The target is a DUF1249 domain-containing protein from a Gammaproteobacteria bacterium, possibly one domain of a longer chain. Its binding site combines helices bearing aromatic and aliphatic side chains with strands and loops that carry several charges. The binder is a helical miniprotein of 74 residues.

Target sequence: MQSNYQFKLLNFNHLMQLYETNYCMIIRLLREKSMNKKPTSIKFSNHTLHYEPVSESKYTSIFKLYYKYWNDSSCNGEYHIKPHLIFTLYKDAKILDVQSLSQHQKFEDSINNKIKINLSIFKWLKSIISKPYIFQ

Starting binder sequence: SREELEELVESVADHLGITEEEAREIIRQVRSMSDEEIFEFFRSYRVGGEPLDPDTLIVVLVLVFRYLRRLAQQ

The two are predicted to dock like this:
């Protein structure tokens, strides 16, 4: 019983650190200038990442990041947009979270699921910020 | 510090959808609690008869634990 609460707090502390790290990386990627009001393209040598603001409030920014891809299975050169990841940046808490479709889960399961998905985001952000890029 | 408390009160009030006076009282109560008690306090907290959604609960816990950790480092 008491050890179960200790696991919950340990997992919560892990999630908190992951959120904070992802916040630092997203701020570095977007250089604060792109987070305000306009869709922006971030050009890397091999691809383009699209930033799309969704909403802005005093403490919270919601935005999308996504790639556009050329569809080789179509002779017409059709573009496909991968499913957008919707991010919530809490400016006061200095954390970044990605929205999950599984909103009705138990709170305990929610922490573990958020760790899994935000760890994937951490790996992705780390990979892309290590490369040179420019804003368009 | 007094500025840190006021910033926390404003943030918590906004996230919970309550008044700053109500948020200040909550922060006063949780300052004397253990981490486990704080966790349970917010997990059982209700606004308009409804529990906090997980995202709101997590953000408020982050704000509160960060504040209390800073106080303990004095």
């Amino acid at each position: 019983m008491q050890s179960n609460y200790q696991f919950k707090l340990l997992n919560f502390n892990h999630l908190m650190q992951l959120y904070e790290t992802n916040y630092c990386m997203i701020i570095r990627l977007l250089r604060e200038k792109s987070m305000n009001k306009k869709p922006t393209s971030i050009k890397f040598s091999n691809h383009t990442l699209h930033y799309e603001p969704v909403s802005e409030s005093k403490y919270t920014s919601i935005f999308k990041l996504y790639y556009k891809y050329w569809n080789d299975s179509s002779c017409n050169g059709e573009y496909h947009i991968k499913p957008h990841l919707i991010f919530t940046l809490y400016k006061d808490a200095k954390i970044l979270d990605v929205q999950s479709l599984s909103q009705h889960q138990k709170f305990e399961d929610s922490i573990n699921n958020k760790i899994k998905i935000n760890l994937s985001i951490f790996k992705w952000l780390k990979s892309i910020i290590s490369k040179p890029y420019i804003f368009q | 510090s007094r500025e840190e408390l006021e910033e926390l009160v404003e943030s918590v009030a906004d996230h919970l959808g309550i008044t700053e006076e109500e948020a200040r009282e909550i922060i006063r109560q949780v300052r004397s609690m253990s981490d486990e008690e704080i966790f349970e306090f917010f997990r059982s907290y209700r606004v308009g008869g409804e529990p906090l959604d997980p995202d709101t609960l997590i953000v408020v816990l982050v704000l509160v634990f960060r504040y209390l950790r800073r106080l303990a480092q004095q």

All structures and outcomes here are computed predictions, and none has been tested by experiment. Each candidate is made from the best design so far and judged against it. Replacements are always in the binder.

## Candidate 1: positions 15 and 66

With His15→Arg and Arg66→Lys, would the binder hold the target more firmly? No, the predicted hold is about the same, so the starting design stays.

In the first helix, Arg15 keeps histidine's packing against target Tyr90, turns the hydrogen bond to Asp92 into a salt bridge and hydrogen-bonds to Thr60. In the fourth helix, Lys66 retains arginine's links to target Glu20 and Ala93. Binder Glu10 gains a salt bridge to target Lys58, but binder Ser11 loses its hydrogen bond to Asp92, so gains and losses may cancel.

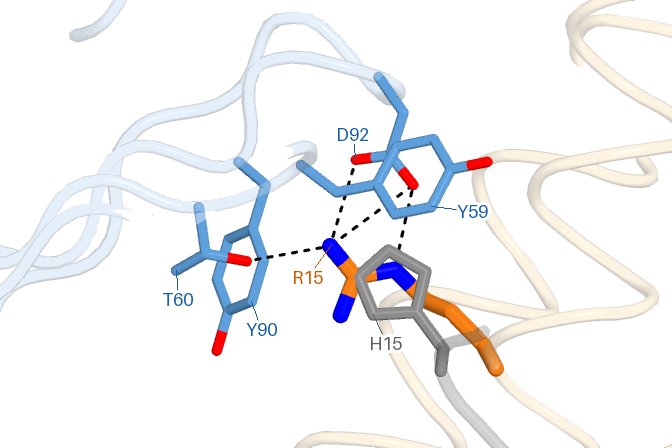
His15→Arg is shown near target Thr60, Tyr90 and Asp92, with the old side chain gray, the new one orange and target residues blue. In every panel, a dashed line is a polar contact in that particular model; the text goes by what most predictions agree on, which may be fewer bonds.

## Candidate 2: position 55

Which binds more tightly, the Asp55→Gln candidate or the best design so far? The existing design does, by prediction.

Asp55, in the fourth helix, forms a salt bridge with target Lys114 despite lying near the like-charged Asp97. Glutamine hydrogen-bonds to target Asp97 and Tyr90 and packs against that tyrosine, which binder His15 no longer does. Relieving the repulsion apparently fails to repay the lost salt bridge.

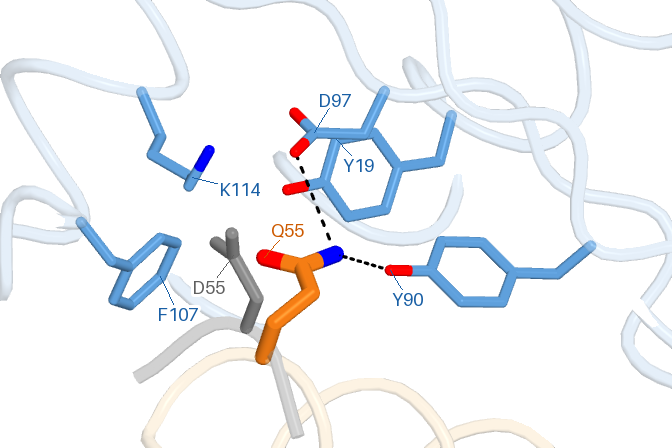
Asp55→Gln is shown with target Tyr90, Asp97 and Lys114.

## Candidate 3: position 35

Does Asp35→Gln hurt binding? No, predicted binding is essentially unchanged, and the replacement is not kept.

Asp35, in the third helix, only grazes target Leu9. The longer glutamine rests against it, but this small contact seems to add little.

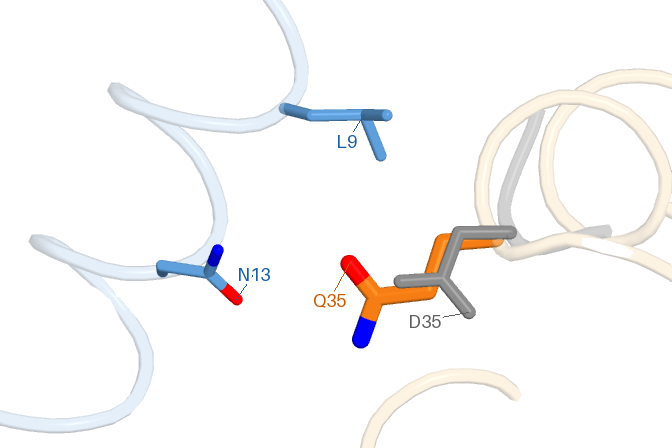
Asp35→Gln is shown with target Leu9 and Asn13.

## Candidate 4: position 66

Does binding survive Arg66→Lys alone? Yes, and it is predicted to improve, making this the best design so far.

Lysine preserves the salt bridge to target Glu20 and the hydrogen bond to the Ala93 backbone, and it also packs against Glu20. Binder Glu10 again pairs with target Lys58. The slimmer side chain may fit better while supplying the same charge. In hindsight, His15→Arg probably offset this benefit in the first candidate.

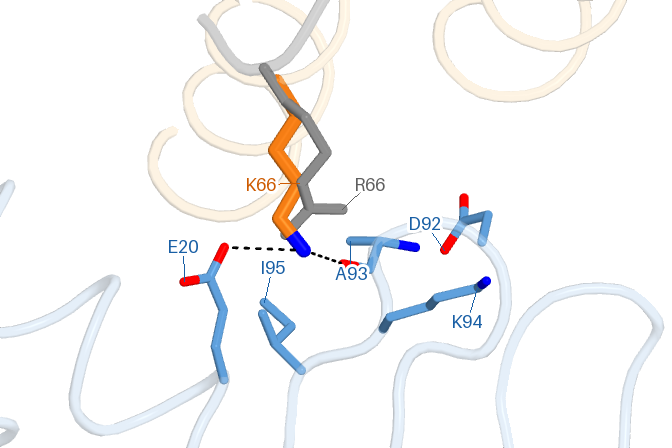
Arg66→Lys is shown with target Glu20 and Ala93.

## Candidate 5: position 36

What does Glu36→Asp do to binding strength? The computed strength is about the same, so Glu36 stays.

From the third helix, glutamate lies against target Tyr5 and Leu9. The shorter aspartate just brushes Tyr5, suggesting that this packing is dispensable by itself.

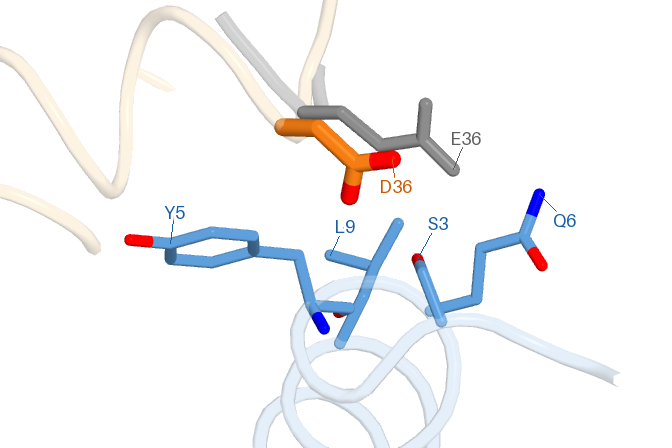
Glu36→Asp is shown with target Tyr5 and Leu9.

## Candidate 6: positions 14 and 15

Would Asp14→Lys with His15→Arg give a firmer hold? No, the modelled hold is weaker, and neither is kept.

Lys14 packs against target Tyr59 as aspartate did, and Arg15 again engages Thr60, Tyr90 and Asp92. Elsewhere, hydrogen bonds from binder Glu40 to target Tyr5 and from binder Arg69 to target Asn13 disappear. Extra positive charge near target Lys58 could be unfavorable, but the local contacts offer no clear explanation.

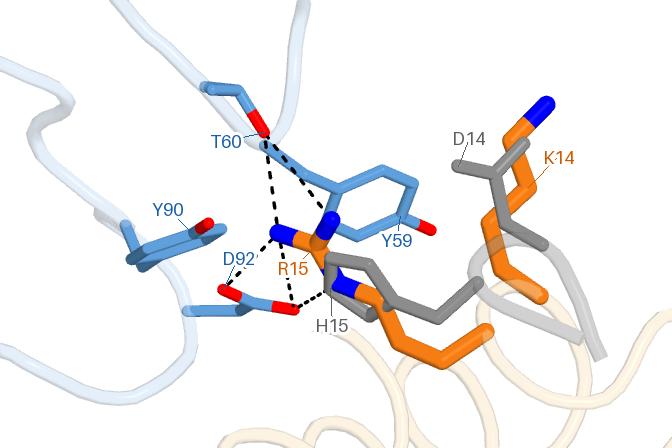
Asp14→Lys and His15→Arg are shown with target Tyr59, Thr60, Tyr90 and Asp92.

## Candidate 7: positions 10 and 66

Which binds more tightly, the candidate with Glu10→Lys and Lys66→Pro or the best design so far? The existing design is predicted to win by a wide margin.

Reversing the charge at position 10 removes the salt bridge to target Lys58. Proline gives up the links to target Glu20 and Ala93 and, lacking a backbone amide hydrogen, may distort the fourth helix. Either replacement could be costly.

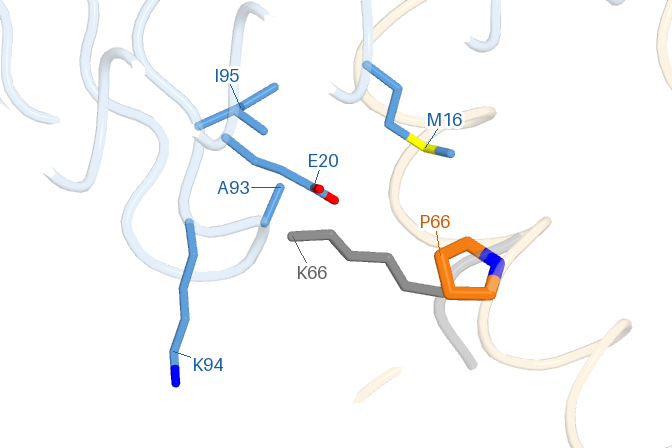
Lys66→Pro is shown with target Glu20 and Ala93.

## Candidate 8: position 63

Does Leu63→Phe hurt binding? Yes, predicted binding falls sharply, so leucine stays.

Leu63, in the fourth helix, sits against the target loop residues Asp92 and Ala93. Phenylalanine touches both and reaches Tyr90 too, but binder His15 loses its hydrogen bond to Asp92 and binder Ser11 stops packing there. The ring probably crowds this loop, outweighing the new contacts it brings.

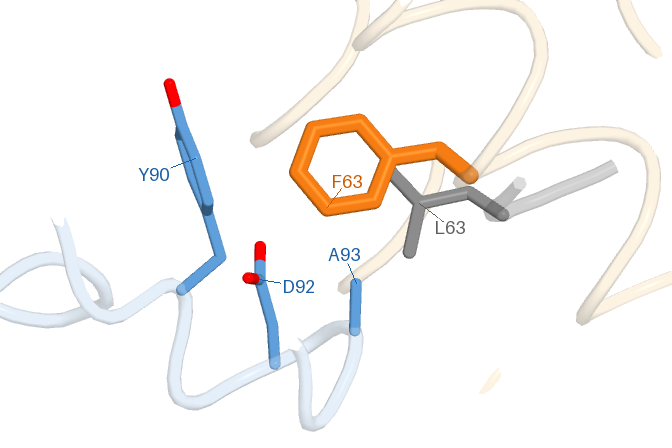
Leu63→Phe is shown with target Tyr90, Asp92 and Ala93.

## Candidate 9: position 11

Does binding survive Ser11→Thr intact? No, it weakens in the prediction, and serine is retained.

Serine, in the first helix, hydrogen-bonds to target Asp92. Threonine packs against Asp92 and Tyr59 without making that bond, perhaps because its methyl group turns the hydroxyl away. Binder Ile58 also loses contact with target Phe12.

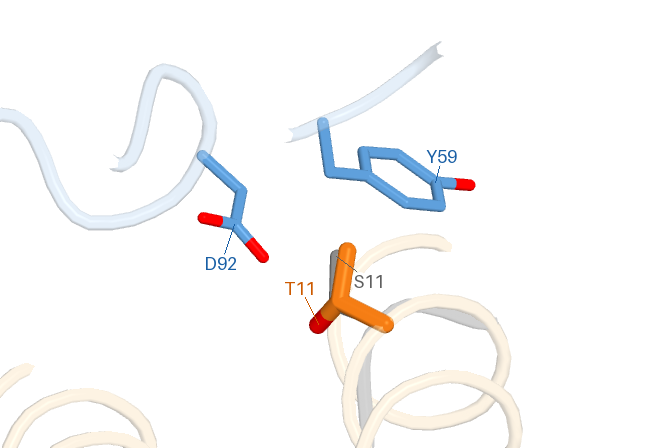
Ser11→Thr is shown with target Tyr59 and Asp92.

## Candidate 10: position 40

How does Glu40→Asp affect binding strength? It has no clear predicted effect and is not adopted.

The shorter acid, in the third helix, stops packing against target Tyr5 but still hydrogen-bonds to it. Either length seems adequate here.

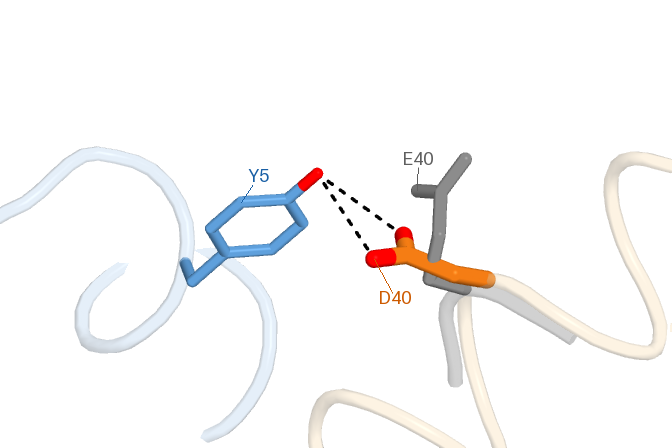
Glu40→Asp is shown with target Tyr5.

## Candidate 11: positions 39 and 66

With Phe39→Leu and Lys66→Glu, would the binder grip more firmly? No, the computed grip is far weaker, and both are discarded.

Phe39, in the third helix, spans target Lys8, Leu9, Phe12 and Phe107, whereas leucine reaches only Leu9 and Phe107. Glu66 puts a negative charge beside target Glu20, exchanging attraction for repulsion. Both changes look harmful, though their shares cannot be separated.

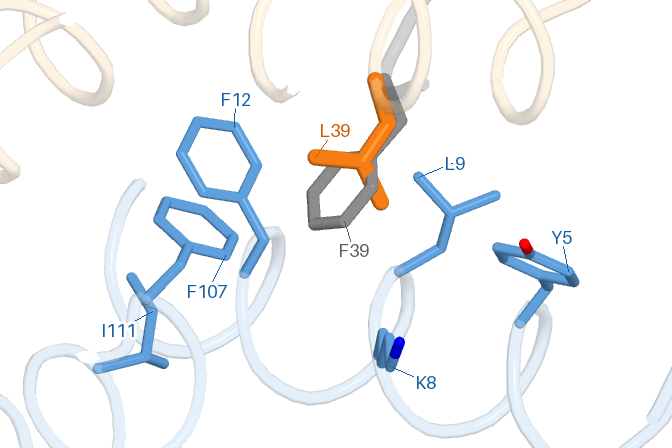
Phe39→Leu is shown with target Lys8, Leu9, Phe12 and Phe107.

## Candidate 12: positions 10 and 11

Which binds more tightly, the candidate with Glu10→Gln and Ser11→Ala or the best design so far? The prediction favors the existing design.

Neutral Gln10 cannot form the salt bridge to target Lys58. Ala11 has no hydroxyl for target Asp92 and rests against Tyr59 instead. The result fits the threonine candidate, which also lacks the Asp92 bond, but either loss could contribute.

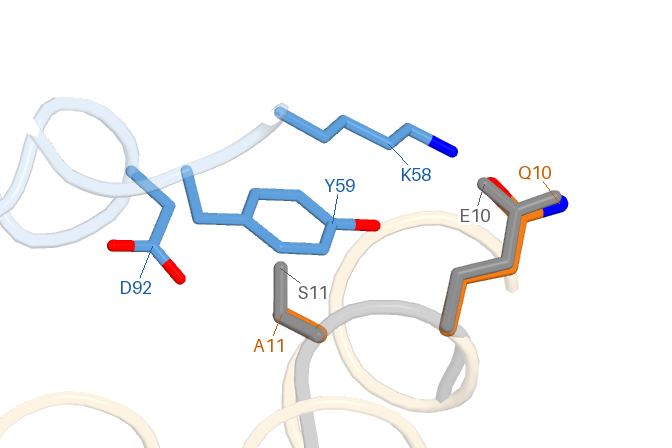
Glu10→Gln and Ser11→Ala are shown with target Lys58, Tyr59 and Asp92.

## Candidate 13: position 35

Does Asp35→Asn hurt binding? No, modelled binding stays about level, and Asp35 remains.

Like glutamine, asparagine packs against target Leu9. Binder Arg69 trades its hydrogen bond to target Asn13 for a salt bridge to Glu20. The bridge from binder Glu10 to target Lys58 disappears, suggesting that it is not essential.

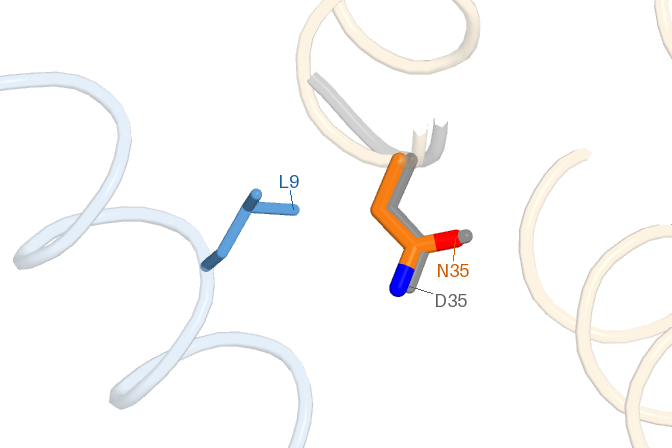
Asp35→Asn is shown with target Leu9.

## Candidate 14: positions 58 and 69

Does binding survive Ile58→Trp with Arg69→Tyr? No, it is predicted to be far worse, and the pair is dropped.

Both lie in the fourth helix. Ile58 nestles among target Phe12, Tyr19, Phe107 and Lys114, while Arg69 hydrogen-bonds to target Asn13. The new complex cannot be placed reliably, so its contacts are unknown. Tryptophan may be too large for the pocket, but tyrosine's part remains untested.

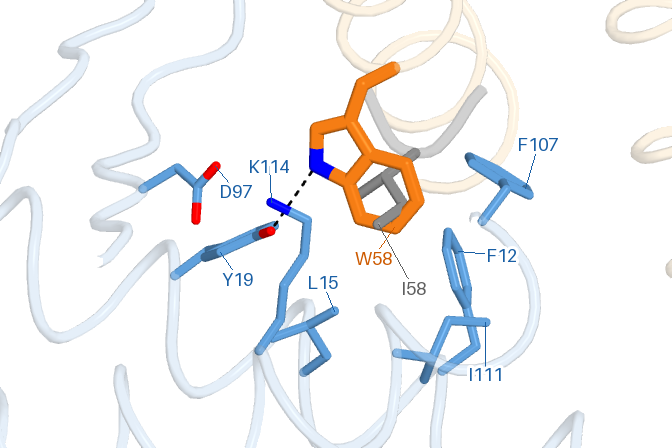
Ile58→Trp is shown with target Phe12, Tyr19, Phe107 and Lys114.

## Candidate 15: positions 40 and 43

What do Glu40→Asp and Arg43→Lys do to binding strength? The predicted strength holds steady, and neither is carried forward.

Asp40 keeps the hydrogen bond to target Tyr5. Lys43, also in the third helix, copies arginine by packing against target Phe107 and pairing with Glu108, still near the like-charged Lys8. Similar chemistry plausibly gives a similar result.

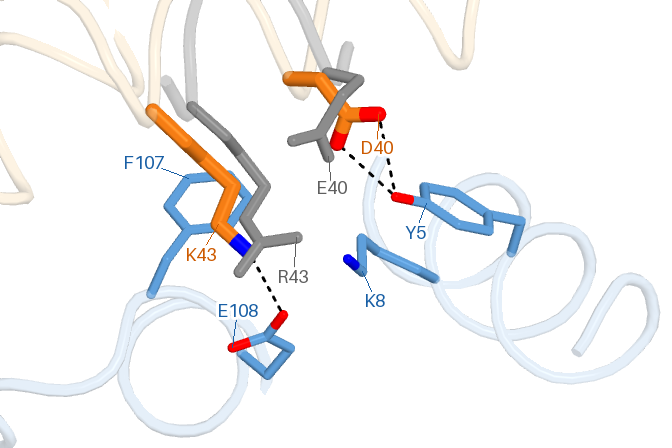
Glu40→Asp and Arg43→Lys are shown with target Tyr5, Lys8, Phe107 and Glu108.

## Candidate 16: positions 11 and 55

Would Ser11→Trp with Asp55→Gln hold the target more firmly? No, the expected hold is much weaker, so both are set aside.

Tryptophan packs against target Tyr59 and Asp92 but lacks serine's hydrogen bond. Gln55 hydrogen-bonds to target Tyr90, Asp97 and Lys114, yet cannot form a salt bridge. Asp55→Gln was already unfavorable alone, and the bulky ring probably adds to the cost.

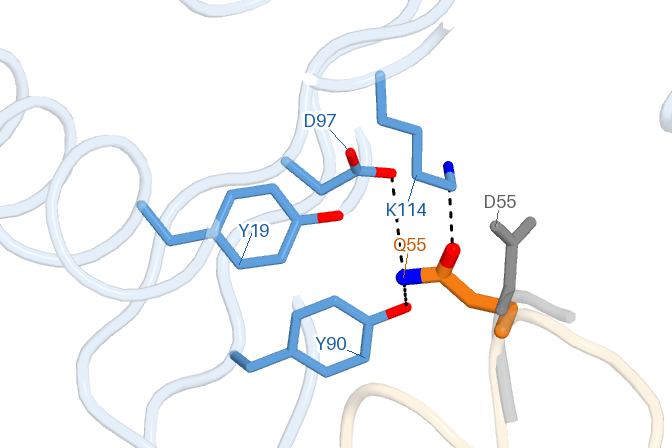
Asp55→Gln is shown with target Tyr90, Asp97 and Lys114.

## Candidate 17: positions 35 and 43

Which binds more tightly, the candidate with Asp35→Thr and Arg43→Val or the best design so far? Neither stands out in the prediction, so the existing design stays.

Thr35 packs against target Leu9. Val43 keeps only a glancing contact with target Phe107 and loses the salt bridge to Glu108. It also removes the repulsion from target Lys8, which may compensate.

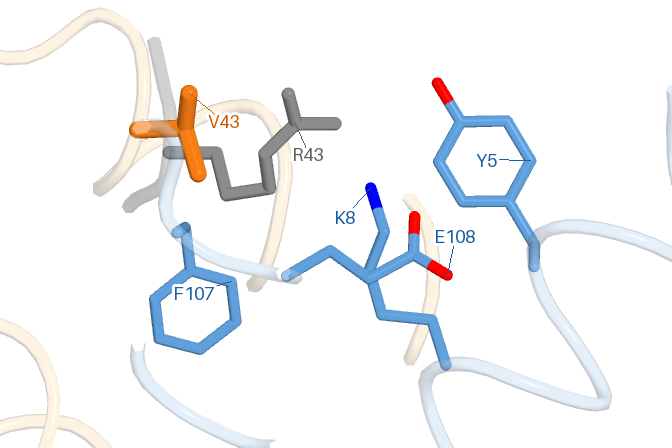
Arg43→Val is shown with target Lys8, Phe107 and Glu108.

## Candidate 18: positions 36 and 43

Do Glu36→Asp and Arg43→Ala hurt binding? Yes, computed binding declines, and neither is kept.

Asp36 only skims target Tyr5, Gln6 and Leu9, and Ala43 makes no lasting contact. Binder Ile58 leaves target Phe107, and binder Glu10 loses its salt bridge. Because Glu36→Asp alone was neutral, suspicion falls on alanine or the combination. Since valine was tolerated, reduced cover of Phe107 is a likelier cause than lost charge.

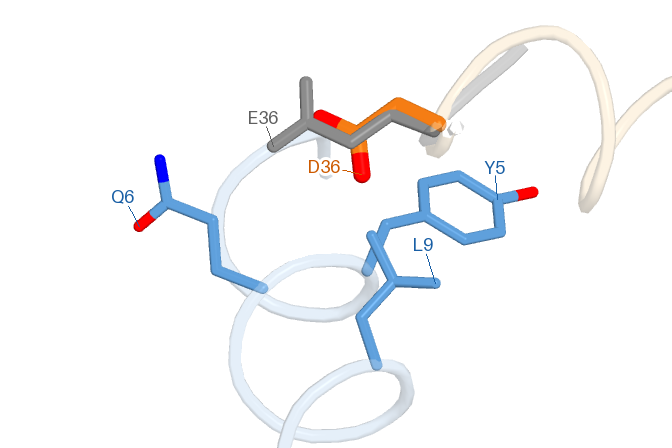
Glu36→Asp is shown with target Tyr5, Gln6 and Leu9.

## Candidate 19: positions 14 and 57

Does binding survive Asp14→Gly with Leu57→Ile? Yes, predicted binding improves, and this becomes the best design so far.

Gly14 has little contact with target Tyr59, while binder Glu10 gains a backbone hydrogen bond with that residue. Ile57, in the fourth helix, packs against target Phe107 as leucine did. Glycine may let the first helix settle against the loop, or isoleucine may fit better, but neither was tried alone.

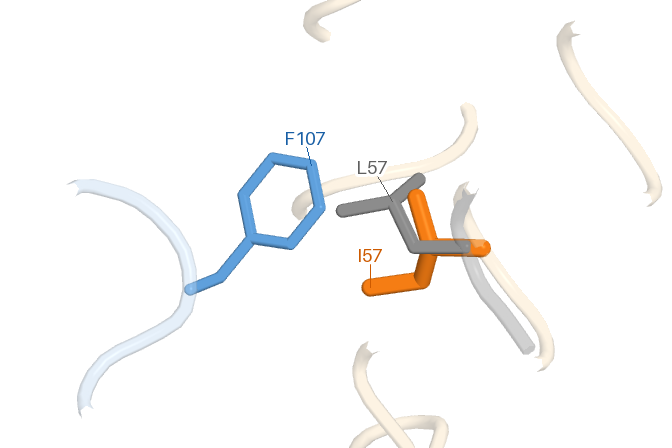
Leu57→Ile is shown with target Phe107.

## The resulting design

The best design overall carries Asp14→Gly, Leu57→Ile and Arg66→Lys. It is predicted to bind far better than the starting design, and its interface is modelled with confidence.

Final binder sequence: SREELEELVESVAGHLGITEEEAREIIRQVRSMSDEEIFEFFRSYRVGGEPLDPDTIIVVLVLVFKYLRRLAQQ

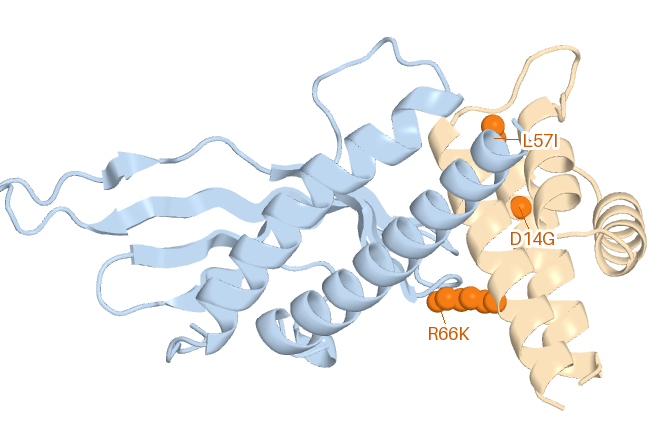
The final complex is shown with the target pale blue, the binder pale orange and the side chains that differ from the start as orange spheres.

## What the target wants

The predictions favor a hydrophobic center of well-fitted side chains. Binder Phe39, Ile57, Ile58, Leu61, Val62 and Phe65 cover the target surface around Phe12 and Phe107, while Val59 and Leu63 meet Tyr90 and the Asp92 loop. Several of these were never varied, so their importance is inferred from contacts.

Around that center, the predictions favor lysine at binder position 66 for target Glu20, aspartate at 55 for target Lys114, and serine at 11 and histidine at 15 for target Asp92. Glutamate at 10 suits target Lys58, and glycine at 14 does well alongside isoleucine at 57. Positions 35, 36 and 40 tolerate the polar alternatives tried, and 43 accepts lysine or valine in the pairs tested.

The clearest things to avoid are an aromatic ring at 63, neutralizing 55 and losing the hydrogen bond from 11. Candidates with tryptophan at 11 or 58, leucine at 39, or proline or glutamate at 66 also have much weaker predicted binding, though each carries a second replacement.